Q: The target is an ABM domain-containing protein from Alphaproteobacteria: MAVVTTLDIAGLTAEDYSRILDRIGVEKRPAGGIYQHIAHATDDGYRIIEIWDDKAGLELFLQDTLFPAAQELQIQREMTIMTQTLHNIFVPRIGDLTALANDAPGGPVKRAKV

The starting antibody Fv, with heavy (HC) and light (LC) chains each numbered sequentially, is: VH: QVQLQESGPGLVKPSETLSLTCTVSGFSIKYAYWHWVRQAPGKGLEWLGVINGDGVTEYNTPFTSRLTISVDTSKNQFSLKLSSVTAADTAVYYCAREPEISLDHWGQGTLVTVSS VL: EIVLTQSPDFQSVTPKEKVTITCRASQSVRSILHWYQQKPDQSPKLLIKHASYLQSGIPSRFSGSGSGTDFTLTINSLEAEDAATYYCQQSHSFLETFGQGTKLEIK

Co-folded model of the target and the binder:
């Protein structure tokens, strides 16, 4: 069952967010089972909202990819994770999301593409 | 732990299609990216392409017209088909896992000879 | 297309010596450059990821450095089992590429 996950990461800066994304390469190679990744700053750090095919894929990504990368970069922060079953998704402008994603300012260094 | 194993015919006639399967154990194919890399005898490594559990692919430019990579998540397998082969396609073919940008597990490789 | 050029192509080395191998990219790959070891009749094995991060289980005599276009793999005290061919690989581009390889032989 698809899930919506909210990650609140205390003390995470925009620079550290970008370093982690660049290290794990998820914009080039999205993790298996993810539908979307949305990130924004909060007063206390960063909030990340994701939709996954199932909770198992999220847990493997955290254990095998995200947590090791953060440890290697010495970026260890308190994280609160809330996961709920997806009730509904409605995207009126699904055809425009690629352009929006390409223009987003806070991503890692863009990789070359053919 | 995670293991990859290539399988398929070791001998293919020129102009026919080379077909290989990589069987993955110890990890769900759904959650990573899966590569084919080959090595002609006495030569270096050549990247062929990649697929994920959703069937999203990327192919090396010289192979875009001849190469098809596919995935079967129910069998935890991914496959390679290379059409119109010549002697230049004789190589050891490797499958490999990309969990986070690098290739951390490789199959043992299988030699495919294109007999002219 | 990003071309990776390794140097040297071949080196005969004495045990316990320090060995360096270079990899030069035709354009910046930032730090997204990896090193693999391939012994005769074996699969490649990941040694170093992201220019400088040692893969789990790899001996500490191996190290990597560099960013941008110039990268170095170092073996601080060569052992006999290190005789192998070494490849760099970039995965900055969607069109991934390997260097041509550097063969190390003992003696």
């Amino acid at each position: 069952m698809a899930v919506v996950t909210t990650l609140d990461i205390a003390g995470l800066t925009a620079e550290d967010y970008s370093r982690i994304l660049d290290r794990i390469g998820v914009e080039k190679r999205p993790a298996g089972g993810i539908y979307q990744h949305i990130a924004h700053a909060t007063d206390d750090g960063y909030r990340i909202i994701e939709i996954w095919d199932d909770k198992a894929g999220l847990e493997l990504f955290l254990q095998d990819t995200l947590f090791p990368a953060a440890q290697e970069l010495q970026i260890q922060r308190e994280m609160t994770i809330m996961t709920q079953t997806l009730h509904n998704i409605f995207v009126p402008r699904i055809g425009d999301l690629t352009a929006l994603a390409n223009d987003a300012p806070g991503g890692p260094v863009k990789r070359a593409k053919v | 732990q995670v293991q990859l194993q290539e399988s398929g015919p070791g001998l293919v006639k020129p102009s026919e299609t080379l077909s290989l399967t990589c069987t993955v154990s110890g990890f769900s194919i759904k959650y990573a990216y899966w590569h084919w890399v080959r090595q002609a005898p006495g030569k270096g490594l050549e990247w062929l392409g990649v697929i994920n559990g959703d069937g999203v692919t990327e192919y090396n430019t010289p192979f875009t017209s001849r190469l098809t990579i596919s995935v079967d998540t129910s069998k935890n397998q991914f496959s390679l088909k290379l059409s119109s082969v010549t002697a230049a396609d004789t190589a050891v073919y490797y499958c490999a896992r990309e969990p986070e940008i690098s290739l951390d597990h490789w199959g043992q490789g299988t030699l495919v000879t294109v007999s002219s | 297309e990003i071309v990776l050029t390794q140097s040297p192509d071949f080196q005969s080395v004495t045990p316990k010596e320090k060995v360096t191998i270079t990899c030069r990219a035709s354009q910046s790959v930032r730090s997204i450059l990896h090193w693999y070891q391939q012994k005769p009749d074996q699969s490649p094995k990941l040694l170093i990821k992201h220019a400088s991060y040692l893969q789990s289980g790899i001996p500490s005599r191996f190290s990597g450095s560099g960013s941008g276009t110039d990268f170095t793999l170092t073996i601080n005290s060569l052992e006999a089992e290190d005789a192998a061919t070494y490849y760099c690989q970039q995965s900055h581009s969607f069109l991934e590429t390997f260097g041509q390889g550097t063969k190390l032989e003992i003696k």

A: All structures and binding effects discussed here are computed, not measured.

Q: What does LC Y53A, in CDR-L2, do?

A: It gives a predicted loss. LC Tyr53 lies against target Arg23 and Glu72, and the ring probably supplies a surface that alanine cannot. The mutant complex is too uncertain to confirm this.

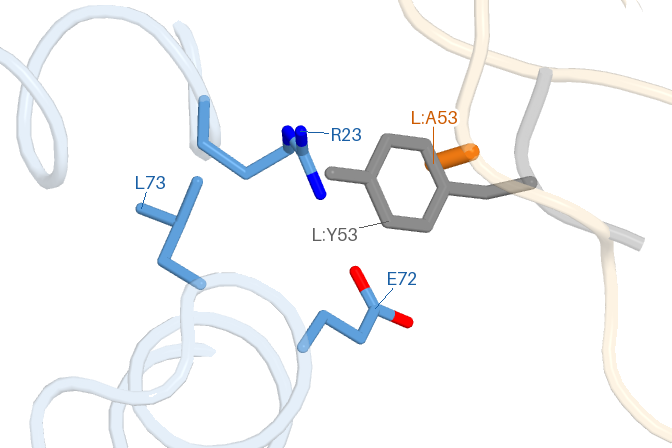
LC Y53A beside target Arg23, Glu72 and Leu73, with the old side chain gray, the new one orange and the target blue. In every panel, a dashed line is a polar contact in that particular model; some don't hold up in repeat predictions, and the text doesn't count them.

Q: What about HC F27K + LC I32D + LC H50T?

A: Computed binding goes down. LC His50 hydrogen-bonds to target Arg23, whereas HC Phe27 only grazes the target and LC Ile32 has no lasting contact. Losing the histidine is a plausible cause, but the mutations come together and yield no reliable structure.

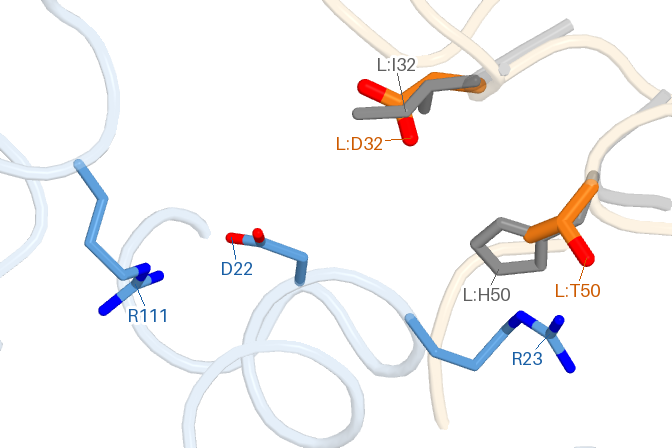
LC H50T and LC I32D near target Asp22, Arg23 and Arg111.

Q: And LC F94D, in CDR-L3?

A: The prediction hardly moves, so the start remains the parent sequence. LC Phe94 rests on target Lys28. Aspartate only brushes Lys28 and Arg29, forming no salt bridge despite its complementary charge.

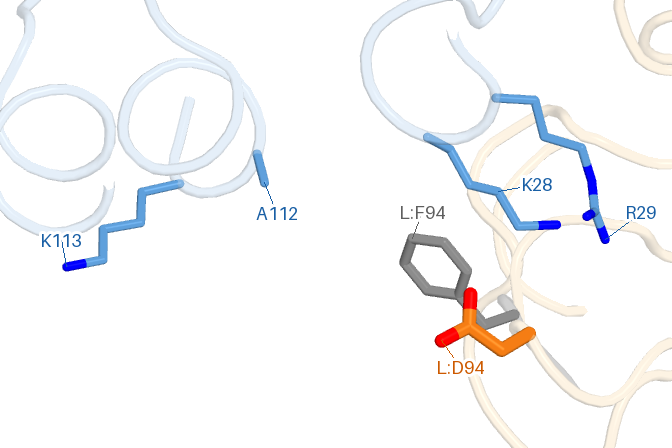
LC F94D with target Lys28, Arg29, Ala112 and Lys113.

Q: How does HC Y33F + LC R30G + LC L95I fare?

A: This design is a predicted loss. Phenylalanine lacks the hydroxyl with which HC Tyr33 can bond to the backbone of target Pro30, and glycine removes the LC Arg30 side chain that meets target Val109. LC Leu95 has no stable contact. The new complex cannot be placed reliably, and no single mutation can be blamed.

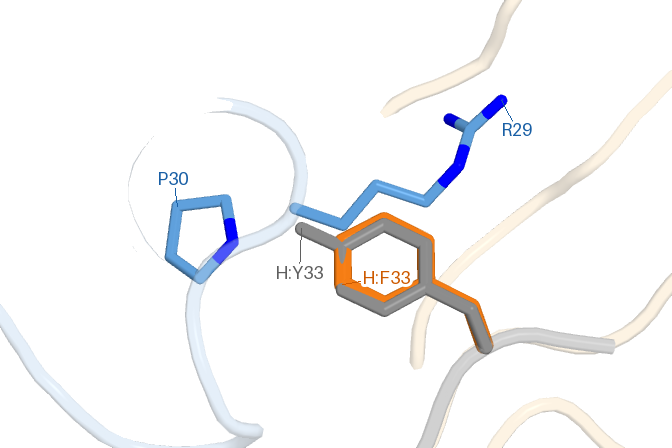
HC Y33F next to target Arg29 and Pro30.

Q: What happens with HC P99N, in CDR-H3?

A: Computed binding goes up sharply, and this becomes the parent sequence. Proline scarcely reaches target Thr65, while asparagine hydrogen-bonds to it and to the backbone of target Asp64. HC Ile101 also settles against target Gly25 and Arg29, though LC His50 loses one bond to target Arg23. A hydrogen-bond donor seems to suit this helix, and removing proline may also free the loop.

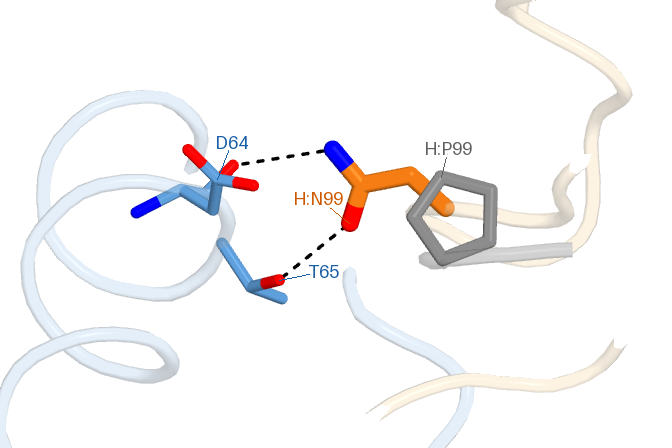
HC P99N with target Asp64 and Thr65.

Q: And HC Y33W, in CDR-H1?

A: It brings a predicted gain and is carried forward. Like tyrosine, tryptophan covers target Arg29 and Pro30 and bonds to the Pro30 backbone. HC His35 now hydrogen-bonds to that arginine and HC Val50 presses against it, so the larger ring may help seat it.

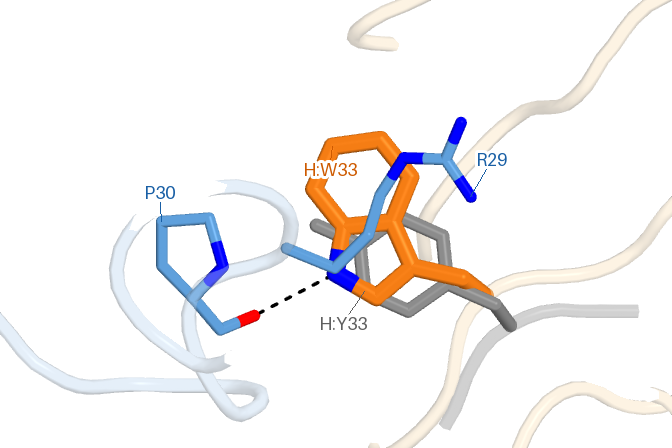
HC Y33W beside target Arg29 and Pro30.

Q: What comes of HC S28P + HC I101Q + LC F94Y?

A: Computed binding goes up, and all three join the parent sequence. HC Pro28 reaches target Leu60, where serine had no steady partner. HC Gln101 trades isoleucine's contact with target Arg29 for one with Ile24, keeps Gly25, and hydrogen-bonds to the backbones of Asp22 and Arg23. LC Tyr94 stays on target Lys28. The new bonds may outweigh contacts lost around target Arg29 and Pro30, but the credit belongs to the set.

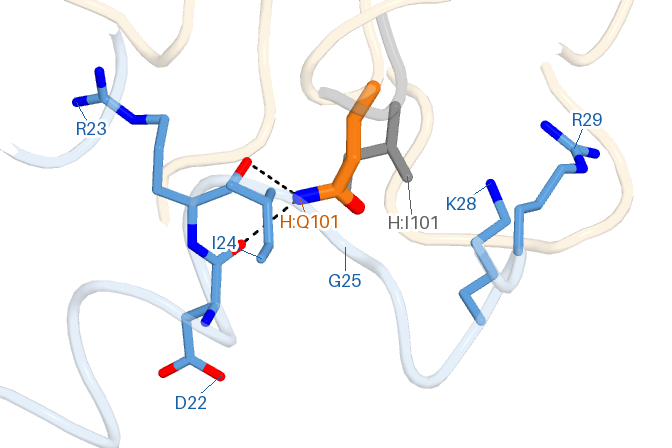
HC I101Q among target Asp22, Arg23, Ile24, Gly25 and Arg29.

Q: How about HC E100H, in CDR-H3?

A: Predicted binding is level, and the mutation is not kept. HC Glu100 forms a salt bridge with target Arg23 but sits near the like-charged target Glu72. Histidine gives up both, packs more widely along the helix and bonds to the backbone of target Thr65. These changes may cancel.

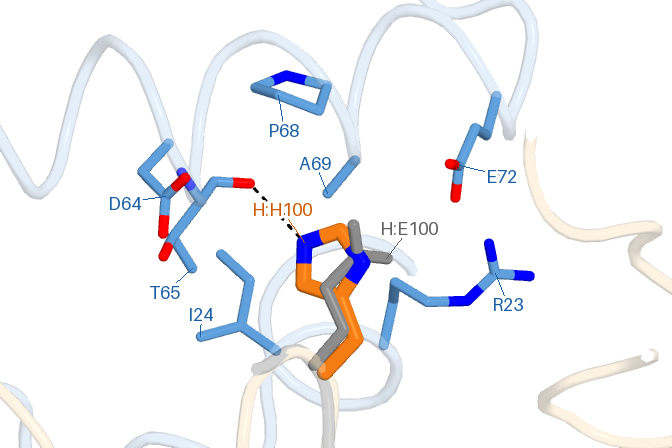
HC E100H with target Arg23, Thr65, Pro68, Ala69 and Glu72.

Q: And LC H92Y, in CDR-L3?

A: There is no clear predicted change, so the parent sequence stands. Histidine skims target Lys28, and tyrosine adds only glancing contact with target Lys110 and Arg111.

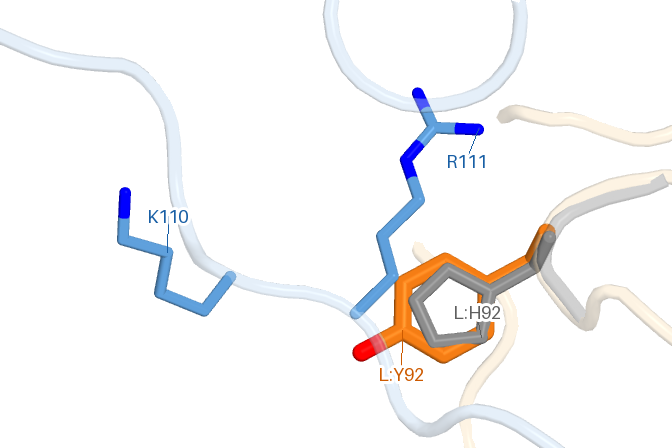
LC H92Y near target Lys110 and Arg111.

Q: What does HC P28R + HC E98R + LC Y94A do?

A: A predicted loss follows, and the design is dropped. HC Glu98 pairs with target Arg29, so arginine there replaces a salt bridge with neighbouring positive charges. Repulsion is a likely contributor, although the other mutations also remove packing on target Leu60 and Lys28.

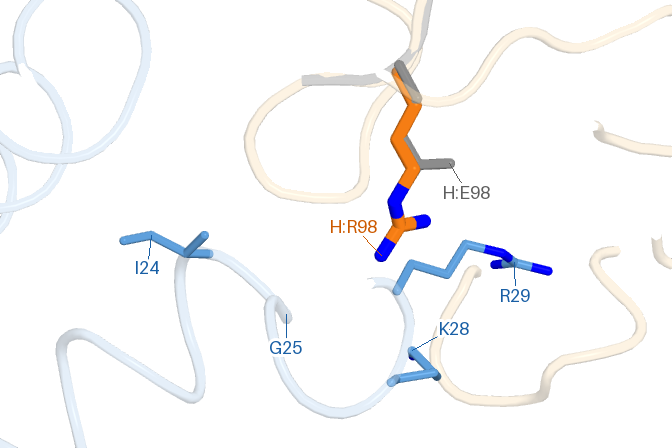
HC E98R beside target Ile24, Gly25, Lys28 and Arg29.

Q: What about HC F27L, in CDR-H1?

A: Computed binding holds steady, and phenylalanine stays. Leucine meets target Leu60 more firmly than the ring does, but HC Pro28 loses its hold on that residue, which suggests a simple exchange.

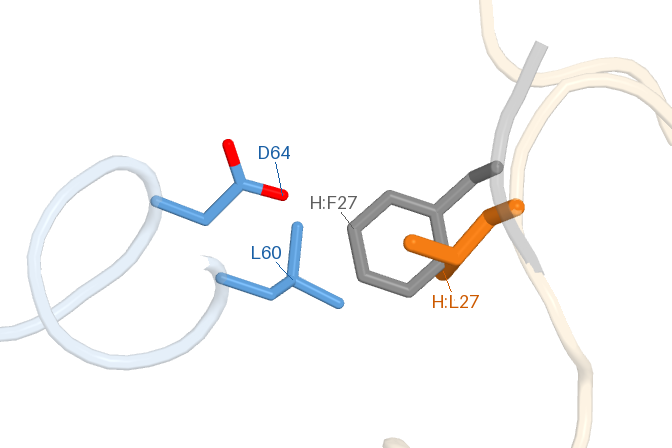
HC F27L with target Leu60 and Asp64.

Q: And LC Y94R?

A: It ties with the parent sequence in the predictions and is left out. Arginine keeps tyrosine's packing on target Lys28 and bonds to its backbone, while LC Ser93 and LC Glu96 lose their bonds to that lysine, perhaps offsetting the addition.

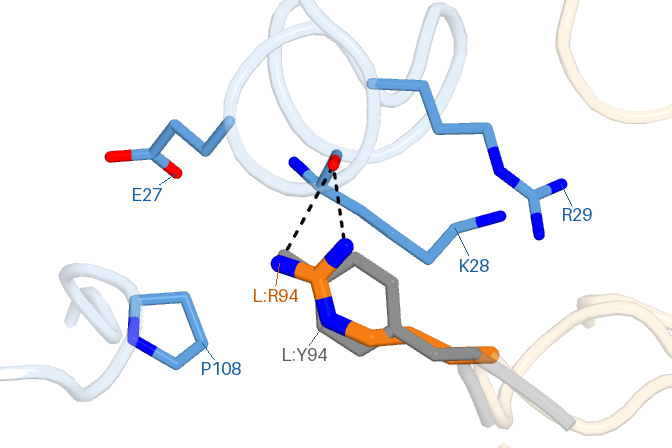
LC Y94R near target Glu27, Lys28 and Arg29.

Q: How does HC E100M compare?

A: Predicted binding is much the same, so glutamate remains. Methionine still lies against target Arg23 and Ala69, with neither the salt bridge nor the nearby like charge. As with histidine, removing the charge seems to have little net effect.

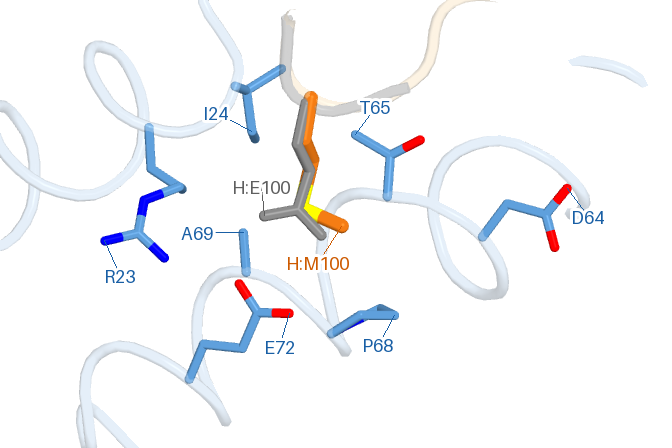
HC E100M with target Arg23, Ala69 and Glu72.

Q: What of LC R30L, in CDR-L1?

A: The computed effect is neutral, and the parent sequence is unchanged. LC Arg30 now forms a salt bridge with target Asp22, whereas leucine finds no regular partner. That bridge appears dispensable.

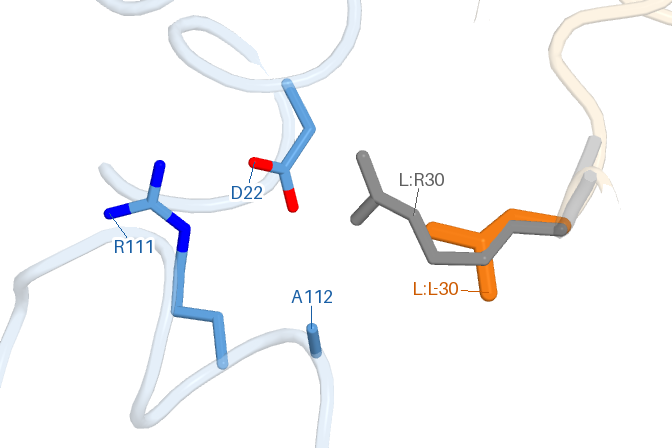
LC R30L near target Asp22, Arg111 and Ala112.

Q: And HC Y31L, in CDR-H1?

A: Neither gain nor loss is predicted, and tyrosine is retained. Leucine gives up the hydrogen bond to target Asp54 but still covers target Gly57 and Leu60. A new main-chain bond with target Gly32 may compensate.

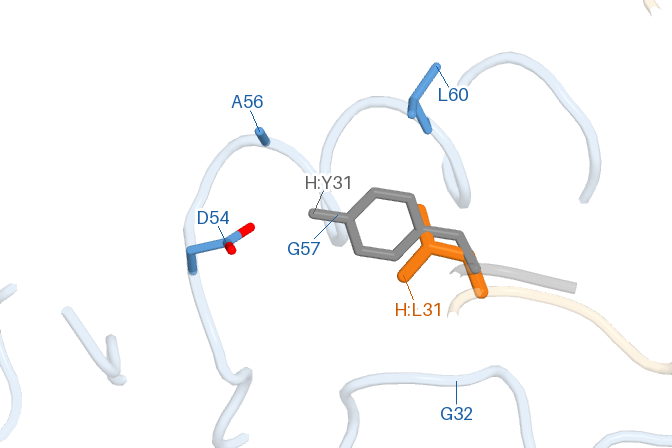
HC Y31L among target Gly32, Asp54, Gly57 and Leu60.

Q: What happens with HC N99R?

A: Computed binding stays about level, so asparagine is kept. Arginine loses the bond to target Thr65, but lies against target Asp64 and preserves the bond to its backbone. That shared bond, or simply the absence of proline, may be what matters.

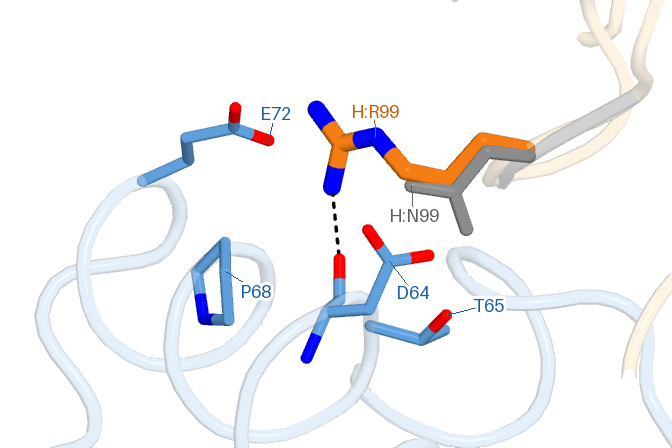
HC N99R with target Asp64, Thr65, Pro68 and Glu72.

Q: Which design ranks highest overall?

A: The one carrying HC S28P + HC Y33W + HC P99N + HC I101Q + LC F94Y, a large predicted gain over the start with a confidently modelled interface: VH: QVQLQESGPGLVKPSETLSLTCTVSGFPIKYAWWHWVRQAPGKGLEWLGVINGDGVTEYNTPFTSRLTISVDTSKNQFSLKLSSVTAADTAVYYCARENEQSLDHWGQGTLVTVSS VL: EIVLTQSPDFQSVTPKEKVTITCRASQSVRSILHWYQQKPDQSPKLLIKHASYLQSGIPSRFSGSGSGTDFTLTINSLEAEDAATYYCQQSHSYLETFGQGTKLEIK

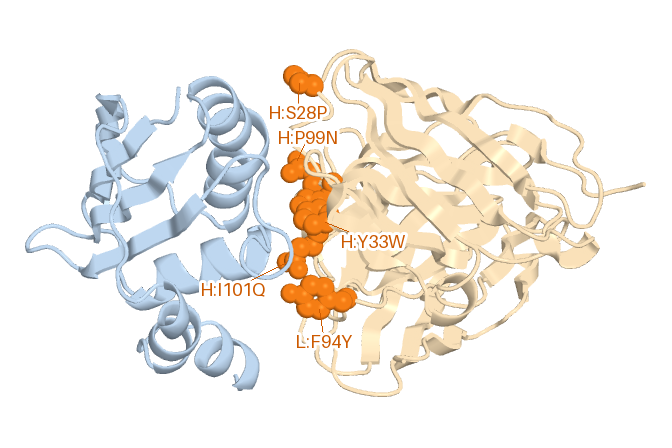
The whole final complex, with the target pale blue, the binder pale orange and side chains that differ from the start as orange spheres.

Q: What does this target want from a binder?

A: The predictions most clearly favor a hydrogen-bond donor at HC 99, asparagine or arginine, facing the backbone of target Asp64, and tryptophan at HC 33 against target Arg29. They also favor keeping the LC Tyr53 ring over target Arg23 and Glu72.

With support only from combined mutations, they favor acidic HC Glu98 opposite target Arg29, polar HC Gln101 and LC His50 along the backbone at target Arg23, and HC Pro28 on target Leu60. HC 31, HC 100, LC 30, LC 92 and LC 94 tolerate the single replacements tried.

They argue against proline at HC 99 and alanine at LC 53 and, less certainly, against a positive charge at HC 98.